An aspartate on a beta strand marked the middle of the binding site, with the end of a helix to one side and a cysteine-bearing loop to the other. It belonged to the target, an archaeal protein containing a PF0610-like, rubredoxin-like zinc beta-ribbon domain.

The target's sequence was: MTRCRDIIELLSKQAMTLRELAEWFHADTKELLIDLEHISQIIKPGKLVMDPSVCRTCGYVFKDRENRRRPSKCPKCKAEKVSEPVFSIEI

The starting design was a minibinder of 69 residues: QLENEDYIFEVEPEKNDAGDAAYVMIYVKDKHTKYRPWKKQAFIPVGEEPSVVEFPADGETFRFILRIQ

All structures and binding effects described here were predicted by computation, and none was measured. Each variant made one swap in the current lead, the best design up to that point, and was compared with it.

The first variant, D30N, changed an aspartate on the binder's second strand that had no steady contact with the target. The thing to know about D30N is that it greatly strengthened the predicted interaction, and it became the current lead. Asn30 made no steady contact either, but binder Tyr35 gained a hydrogen bond to target Glu9, while binder Arg36 lost its salt bridge to target Glu20. Removing a negative charge may have let the nearby loop settle differently, though any such effect was indirect.

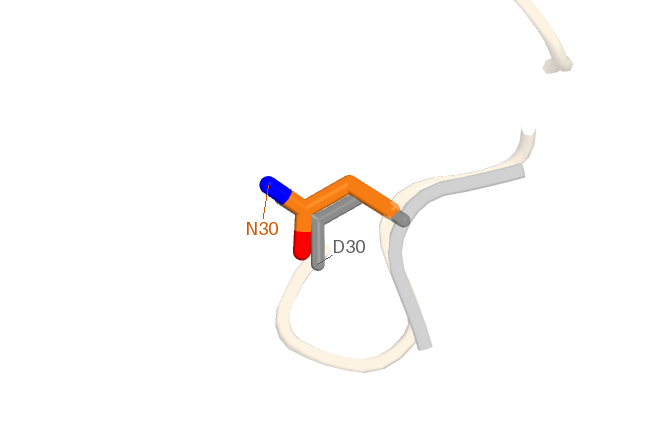
D30N is shown with the old side chain in gray and the new in orange; target residues, blue in the close-ups, were too distant to be drawn here. Each close-up shows one of several predicted models, with close polar atoms joined by dashes; the text follows the consensus of the predictions, so the two can differ.

P37M replaced a loop proline whose backbone was hydrogen bonded to the backbone of target Ala15. According to the prediction, this variant bound worse than the current lead, and proline stayed. Met37 kept the backbone bond, but binder Tyr35 lost its contacts with target Glu9, Leu10 and Gln14 and came to rest against target Trp24. Extra packing by binder Arg36 and Lys40 did not compensate. Proline's rigid ring had probably helped to aim the loop.

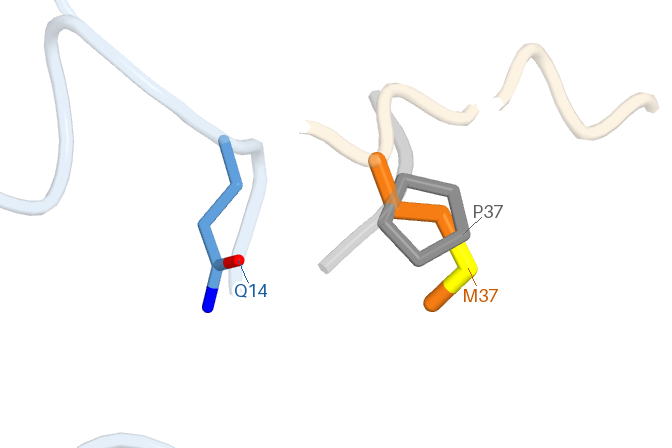
P37M is shown beside target Gln14.

Q41M altered the binder's third strand. There Gln41 formed a hydrogen bond from its own backbone to target Asp51, the central aspartate, while its side chain bonded to the backbone of target Asp51, Pro52 and Glu84 and to target Ser83. The computed result was far weaker binding, and the swap was dropped. No reliable bound arrangement emerged, so the new contacts were unknown. Methionine has about the length of glutamine but lacks its amide, which suggested that filling the space was insufficient.

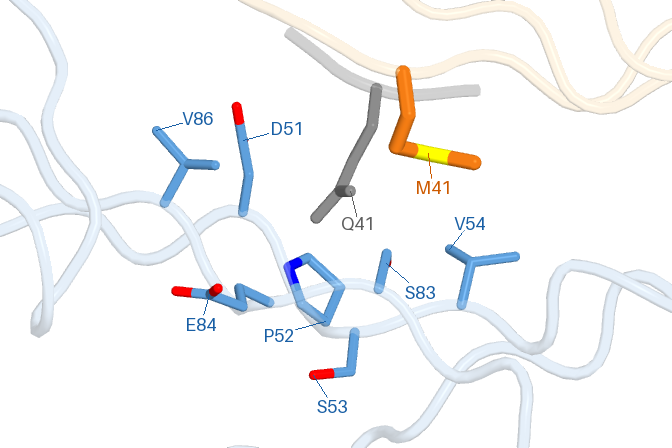
Q41M is shown among target residues including Asp51, Pro52, Ser83 and Glu84.

On the same strand, K39R exchanged a lysine that lay against target Ala15 and Val86 and formed a salt bridge with target Glu20. The predicted affinity trailed that of the current lead by a wide margin. Arg39 retained the salt bridge and added a hydrogen bond to the backbone of Ala15, but no longer touched Val86. Nearby, binder Arg36 regained target Glu20, and binder Tyr35 lost target Glu9 and Leu10. With charge conserved, the likely trouble was arginine's broader shape.

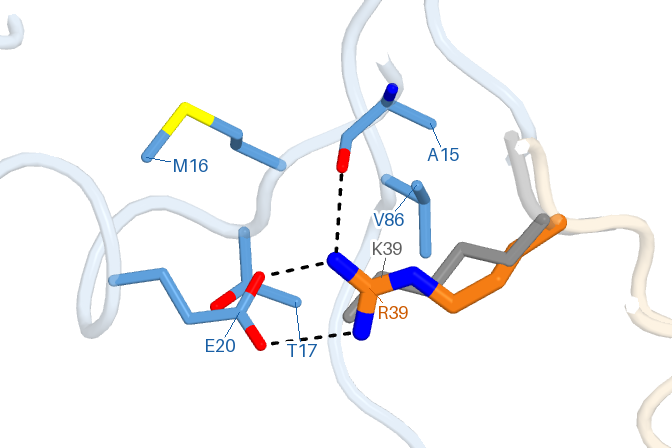
K39R is shown with target Ala15, Met16, Thr17, Glu20 and Val86.

F43N replaced a third-strand phenylalanine that rested on Val54, Arg56, Thr57, Cys58 and Gly59 in the target's cysteine-bearing loop. Given this swap, the model expected greatly diminished binding. Asn43 reached only Gly59, and binder Asn16 lost its hold on target Thr57, although binder Tyr23 picked up target Val54. A small polar amide apparently could not cover the loop as a broad aromatic ring had.

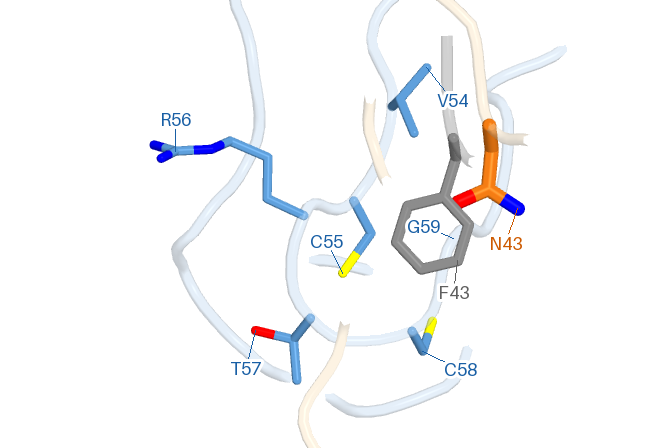
F43N is shown against the target segment from Val54 to Gly59.

Q41N shortened the glutamine that bonded to target Asp51, Pro52, Ser83 and Glu84, while preserving its amide. In the model, the swap severely weakened the interaction, and the binder could not be placed with confidence. Hydrogen bonds depend closely on distance and angle, so an amide set back by one carbon may have fallen short of its partners.

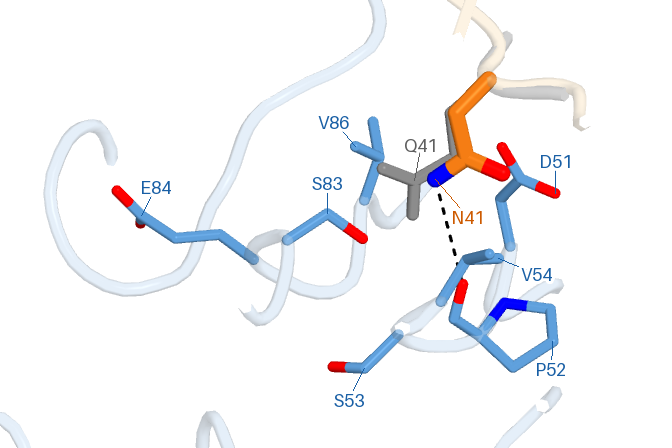
Q41N is shown with target Asp51 through Val54, Ser83, Glu84 and Val86.

W38Y changed a third-strand tryptophan that packed against target Ser12, Lys13, Gln14 and Ser88 and donated a hydrogen bond to the backbone of Lys13. The prediction had this variant binding far worse than the current lead. Tyr38 preserved the hydrogen bond and the packing with Lys13 and Gln14, but gave up Ser12 and Ser88. Binder Tyr35 also lost its bond to target Glu9. Tryptophan's fused rings were probably needed to span the gap between the target's helix and strand.

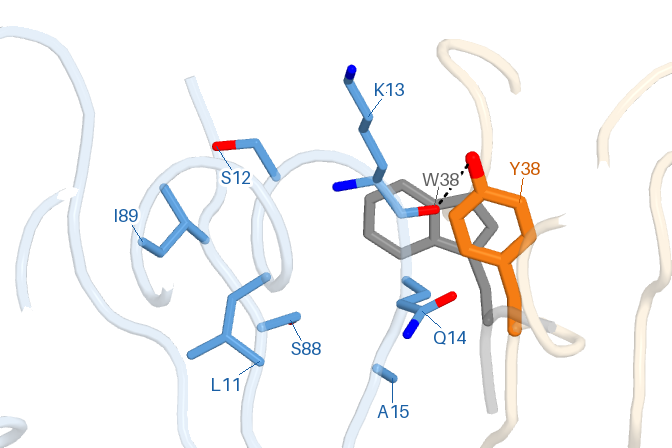
W38Y is shown with target Leu11 through Ala15, Ser88 and Ile89.

K40R swapped the third-strand lysine that formed a salt bridge with target Asp51. Its computed affinity fell below that of the current lead. Arg40 only grazed the aspartate, suggesting that a positive charge was of little use unless the side chain could present it to its partner.

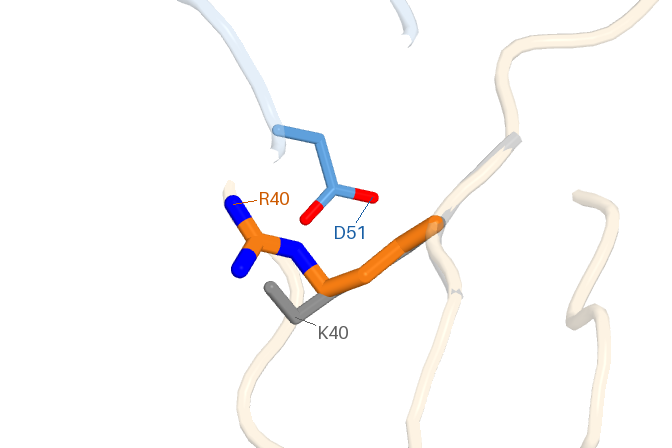
K40R is shown next to target Asp51.

K40H put histidine in place of the same salt-bridging lysine. The model expected essentially unaltered binding, and the current lead kept Lys40. His40 formed a hydrogen bond to target Asp51. Read alongside the arginine result, this implied that a well-placed polar contact mattered more here than a full charge.

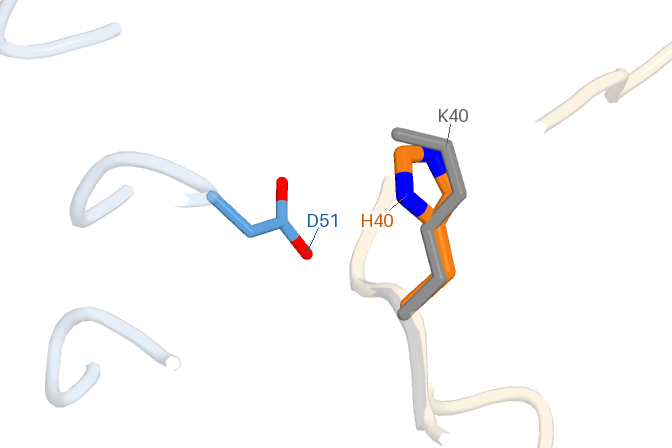
K40H is shown next to target Asp51.

Y35D replaced the loop tyrosine that hydrogen bonded to target Glu9 and leaned on target Leu10, Lys13 and Gln14. The point to remember is that it sharply weakened the predicted interaction. Asp35 touched only Lys13, and binder Trp38 lost contact with target Ser88. Losing the ring probably accounted for much of the cost, and a negative charge near Glu9 may have added to it.

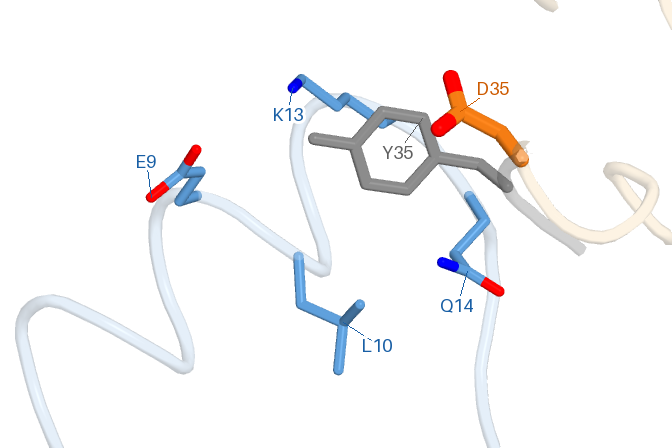
Y35D is shown with target Glu9, Leu10, Lys13 and Gln14.

Q41L introduced a branched hydrocarbon where glutamine had bonded to the target's backbone and to target Ser83. According to the prediction, the variant bound far worse than the current lead. Its placement was too uncertain for contacts to be read, but leucine's side chain cannot form hydrogen bonds and would presumably have left those polar groups without a partner.

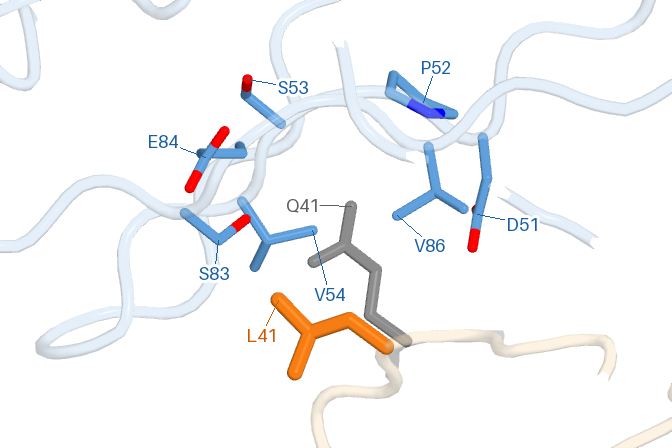
Q41L, laid onto the earlier design's pose, is shown with target residues including Asp51, Pro52, Ser83 and Glu84.

On the binder's first strand, E14I removed a glutamate that formed a salt bridge with target Arg56. The calculation returned much weaker binding. Ile14 scarcely met the arginine, and the lost pairing of opposite charges was the simplest explanation.

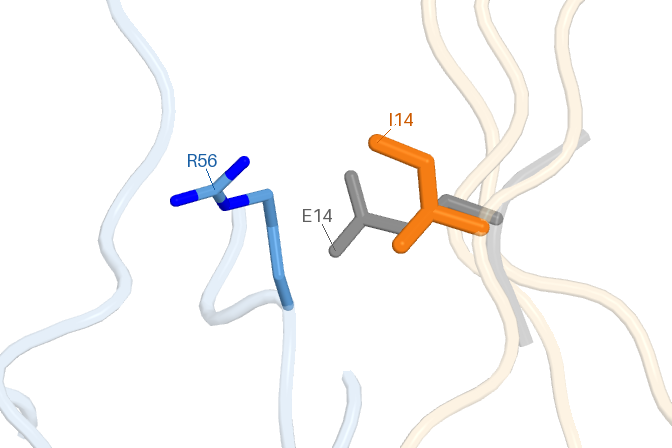
E14I is shown beside target Arg56.

Q41R placed a long, charged side chain where glutamine had joined target Asp51, Pro52, Ser83 and Glu84. The modelled affinity lagged far behind that of the current lead, and no trustworthy complex was obtained. Arginine is a good hydrogen-bond donor, but it is bulkier and cannot accept bonds as an amide does, so it probably mismatched the site.

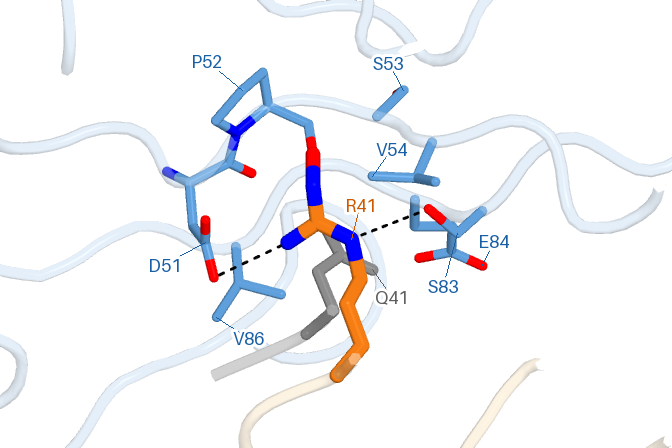
Q41R is shown among target residues including Asp51, Val54, Ser83 and Glu84.

R36G removed the side chain of a loop arginine that packed against target Gln14 and Trp24 and bonded to Gln14 through its backbone. Given this swap, the model expected improved binding, and the variant became the current lead, carrying D30N with it. Gly36 kept the backbone bond and shed the packing. The contacts alone did not explain the gain, but glycine can adopt backbone angles that strain other residues and may have relaxed the loop.

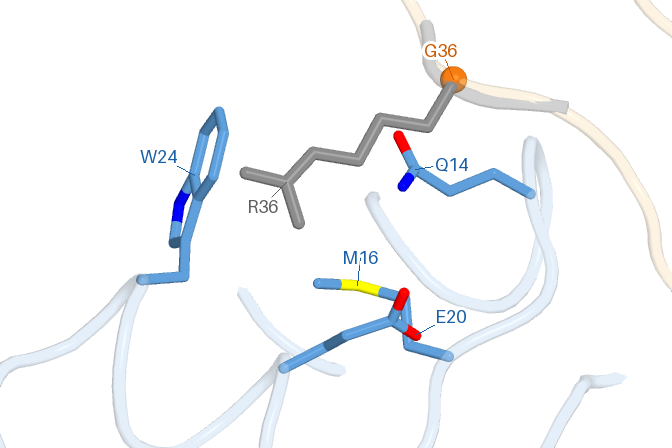
R36G is shown with target Gln14, Met16, Glu20 and Trp24.

E48D shortened a loop glutamate that had no lasting contact with the target. The swap left the predicted interaction about where it was, and it was not carried forward. Asp48 likewise found no steady partner, so a change that conserved charge away from the interface presumably had little to disturb.

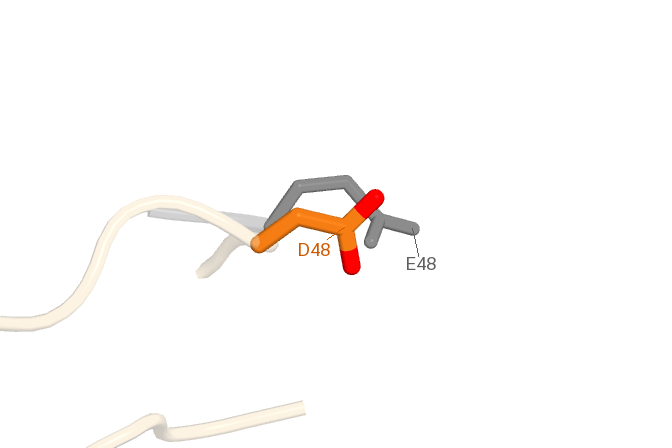
E48D is shown with no target residue near enough to be drawn.

P56K replaced a proline on the binder's fourth strand that only brushed target Glu90. By the prediction, this variant bound better than the current lead and took its place. Lys56 also made only glancing contact with Glu90, while binder Lys40 gained packing against target Asp51. Longer-range attraction to the glutamate, or a more regular strand without proline, could have helped, but the contacts established neither.

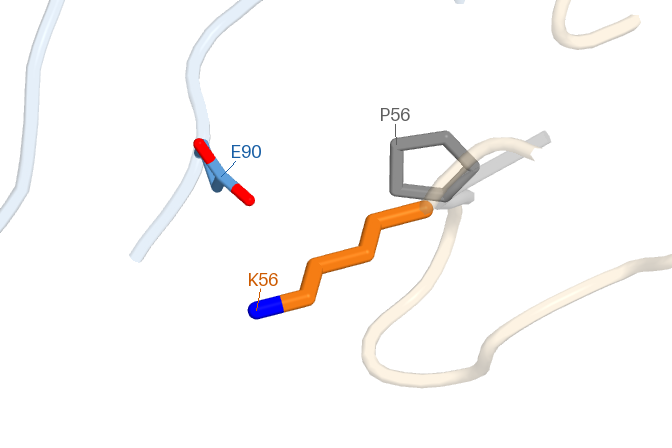
P56K is shown near target Glu90.

Q41V substituted a short, strand-favoring residue for the glutamine bonded to target Asp51, Pro52, Ser83 and Glu84. Binding was computed to be far weaker. Val41 retained the bond from its own backbone to Asp51 and packed against target Val54, but the side-chain hydrogen bonds were gone, as was the packing of binder Lys40 on Asp51. Together with the other swaps here, this pointed to a need for both glutamine's amide and its reach.

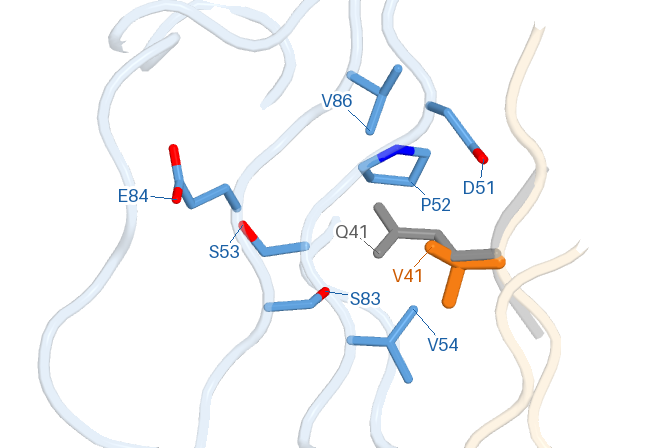
Q41V is shown with target residues including Asp51, Val54, Ser83 and Glu84.

G36H added a ring at the loop glycine, whose contact was a backbone hydrogen bond to target Gln14. The expected affinity trailed that of the current lead, so glycine stayed. His36 kept the bond and added packing against Gln14. Both histidine and arginine thus touched more of the target than glycine yet fared worse, consistent with a position where backbone freedom counted most.

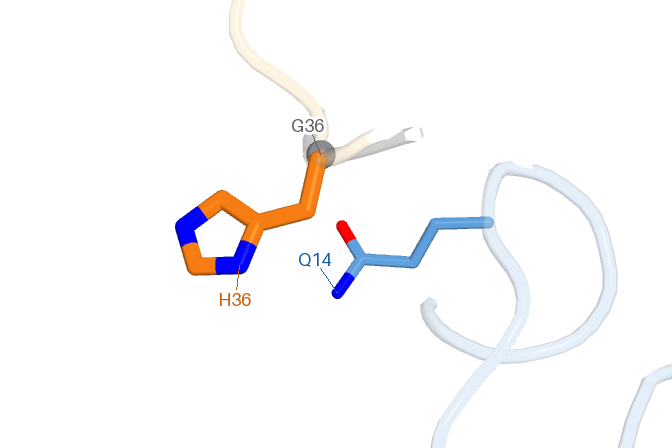
G36H is shown beside target Gln14.

Y23F took the hydroxyl off a second-strand tyrosine that lay against target Arg56 and Ser83. The model expected binding to be about the same, and the current lead was retained. Phe23 preserved that packing, and binder Gln41 gained a contact with target Val86. The ring appeared to do the work, with little help from the hydroxyl.

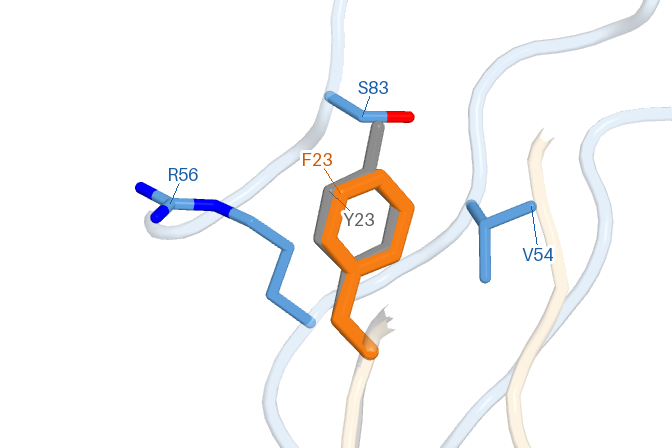
Y23F is shown with target Val54, Arg56 and Ser83.

The best design overall combined D30N, R36G and P56K. It had a confidently modelled interface and was predicted to bind far better than the starting design.

Its sequence was: QLENEDYIFEVEPEKNDAGDAAYVMIYVKNKHTKYGPWKKQAFIPVGEEPSVVEFKADGETFRFILRIQ

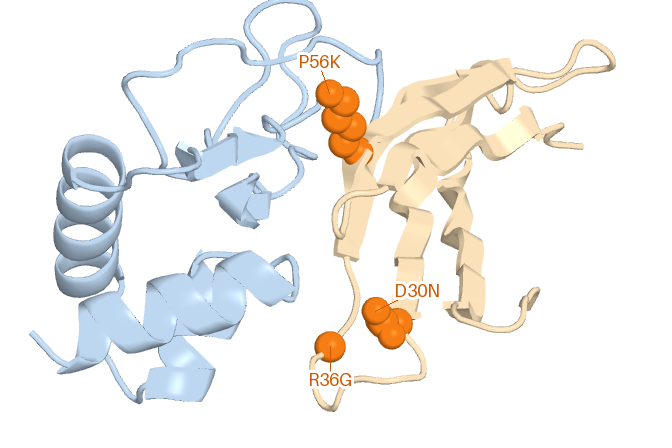
The whole final complex is shown with the target in pale blue, the binder in pale orange and the side chains that differ from the start as orange spheres.

The predictions favored a binder whose third strand carried the interface. At its center, position 41 needed glutamine to bond with the target's backbone and with target Ser83. On either side, the model preferred large aromatic rings: binder Trp38 between the target's helix and strand, and binder Phe43 on the cysteine-bearing loop. Position 39 was better served by lysine, which reached both target Glu20 and Val86, while position 40 accepted lysine or histidine as a polar partner for target Asp51. Beyond that strand, the predictions favored binder Glu14 opposite target Arg56, either tyrosine or phenylalanine at position 23, and a binder loop of Tyr35, Gly36 and Pro37 at the end of the target's helix. Binder Asn30 and Lys56 were also preferred, despite little or no direct contact.

The changes to avoid, by these predictions, were replacing the binder's Gln41, shrinking its aromatic residues at 35, 38 or 43, removing its acid at 14, and giving up the loop's glycine or proline. Even lysine to arginine, often treated as a safe exchange, lowered predicted binding at both 39 and 40, where shape and reach seemed to matter beyond charge alone.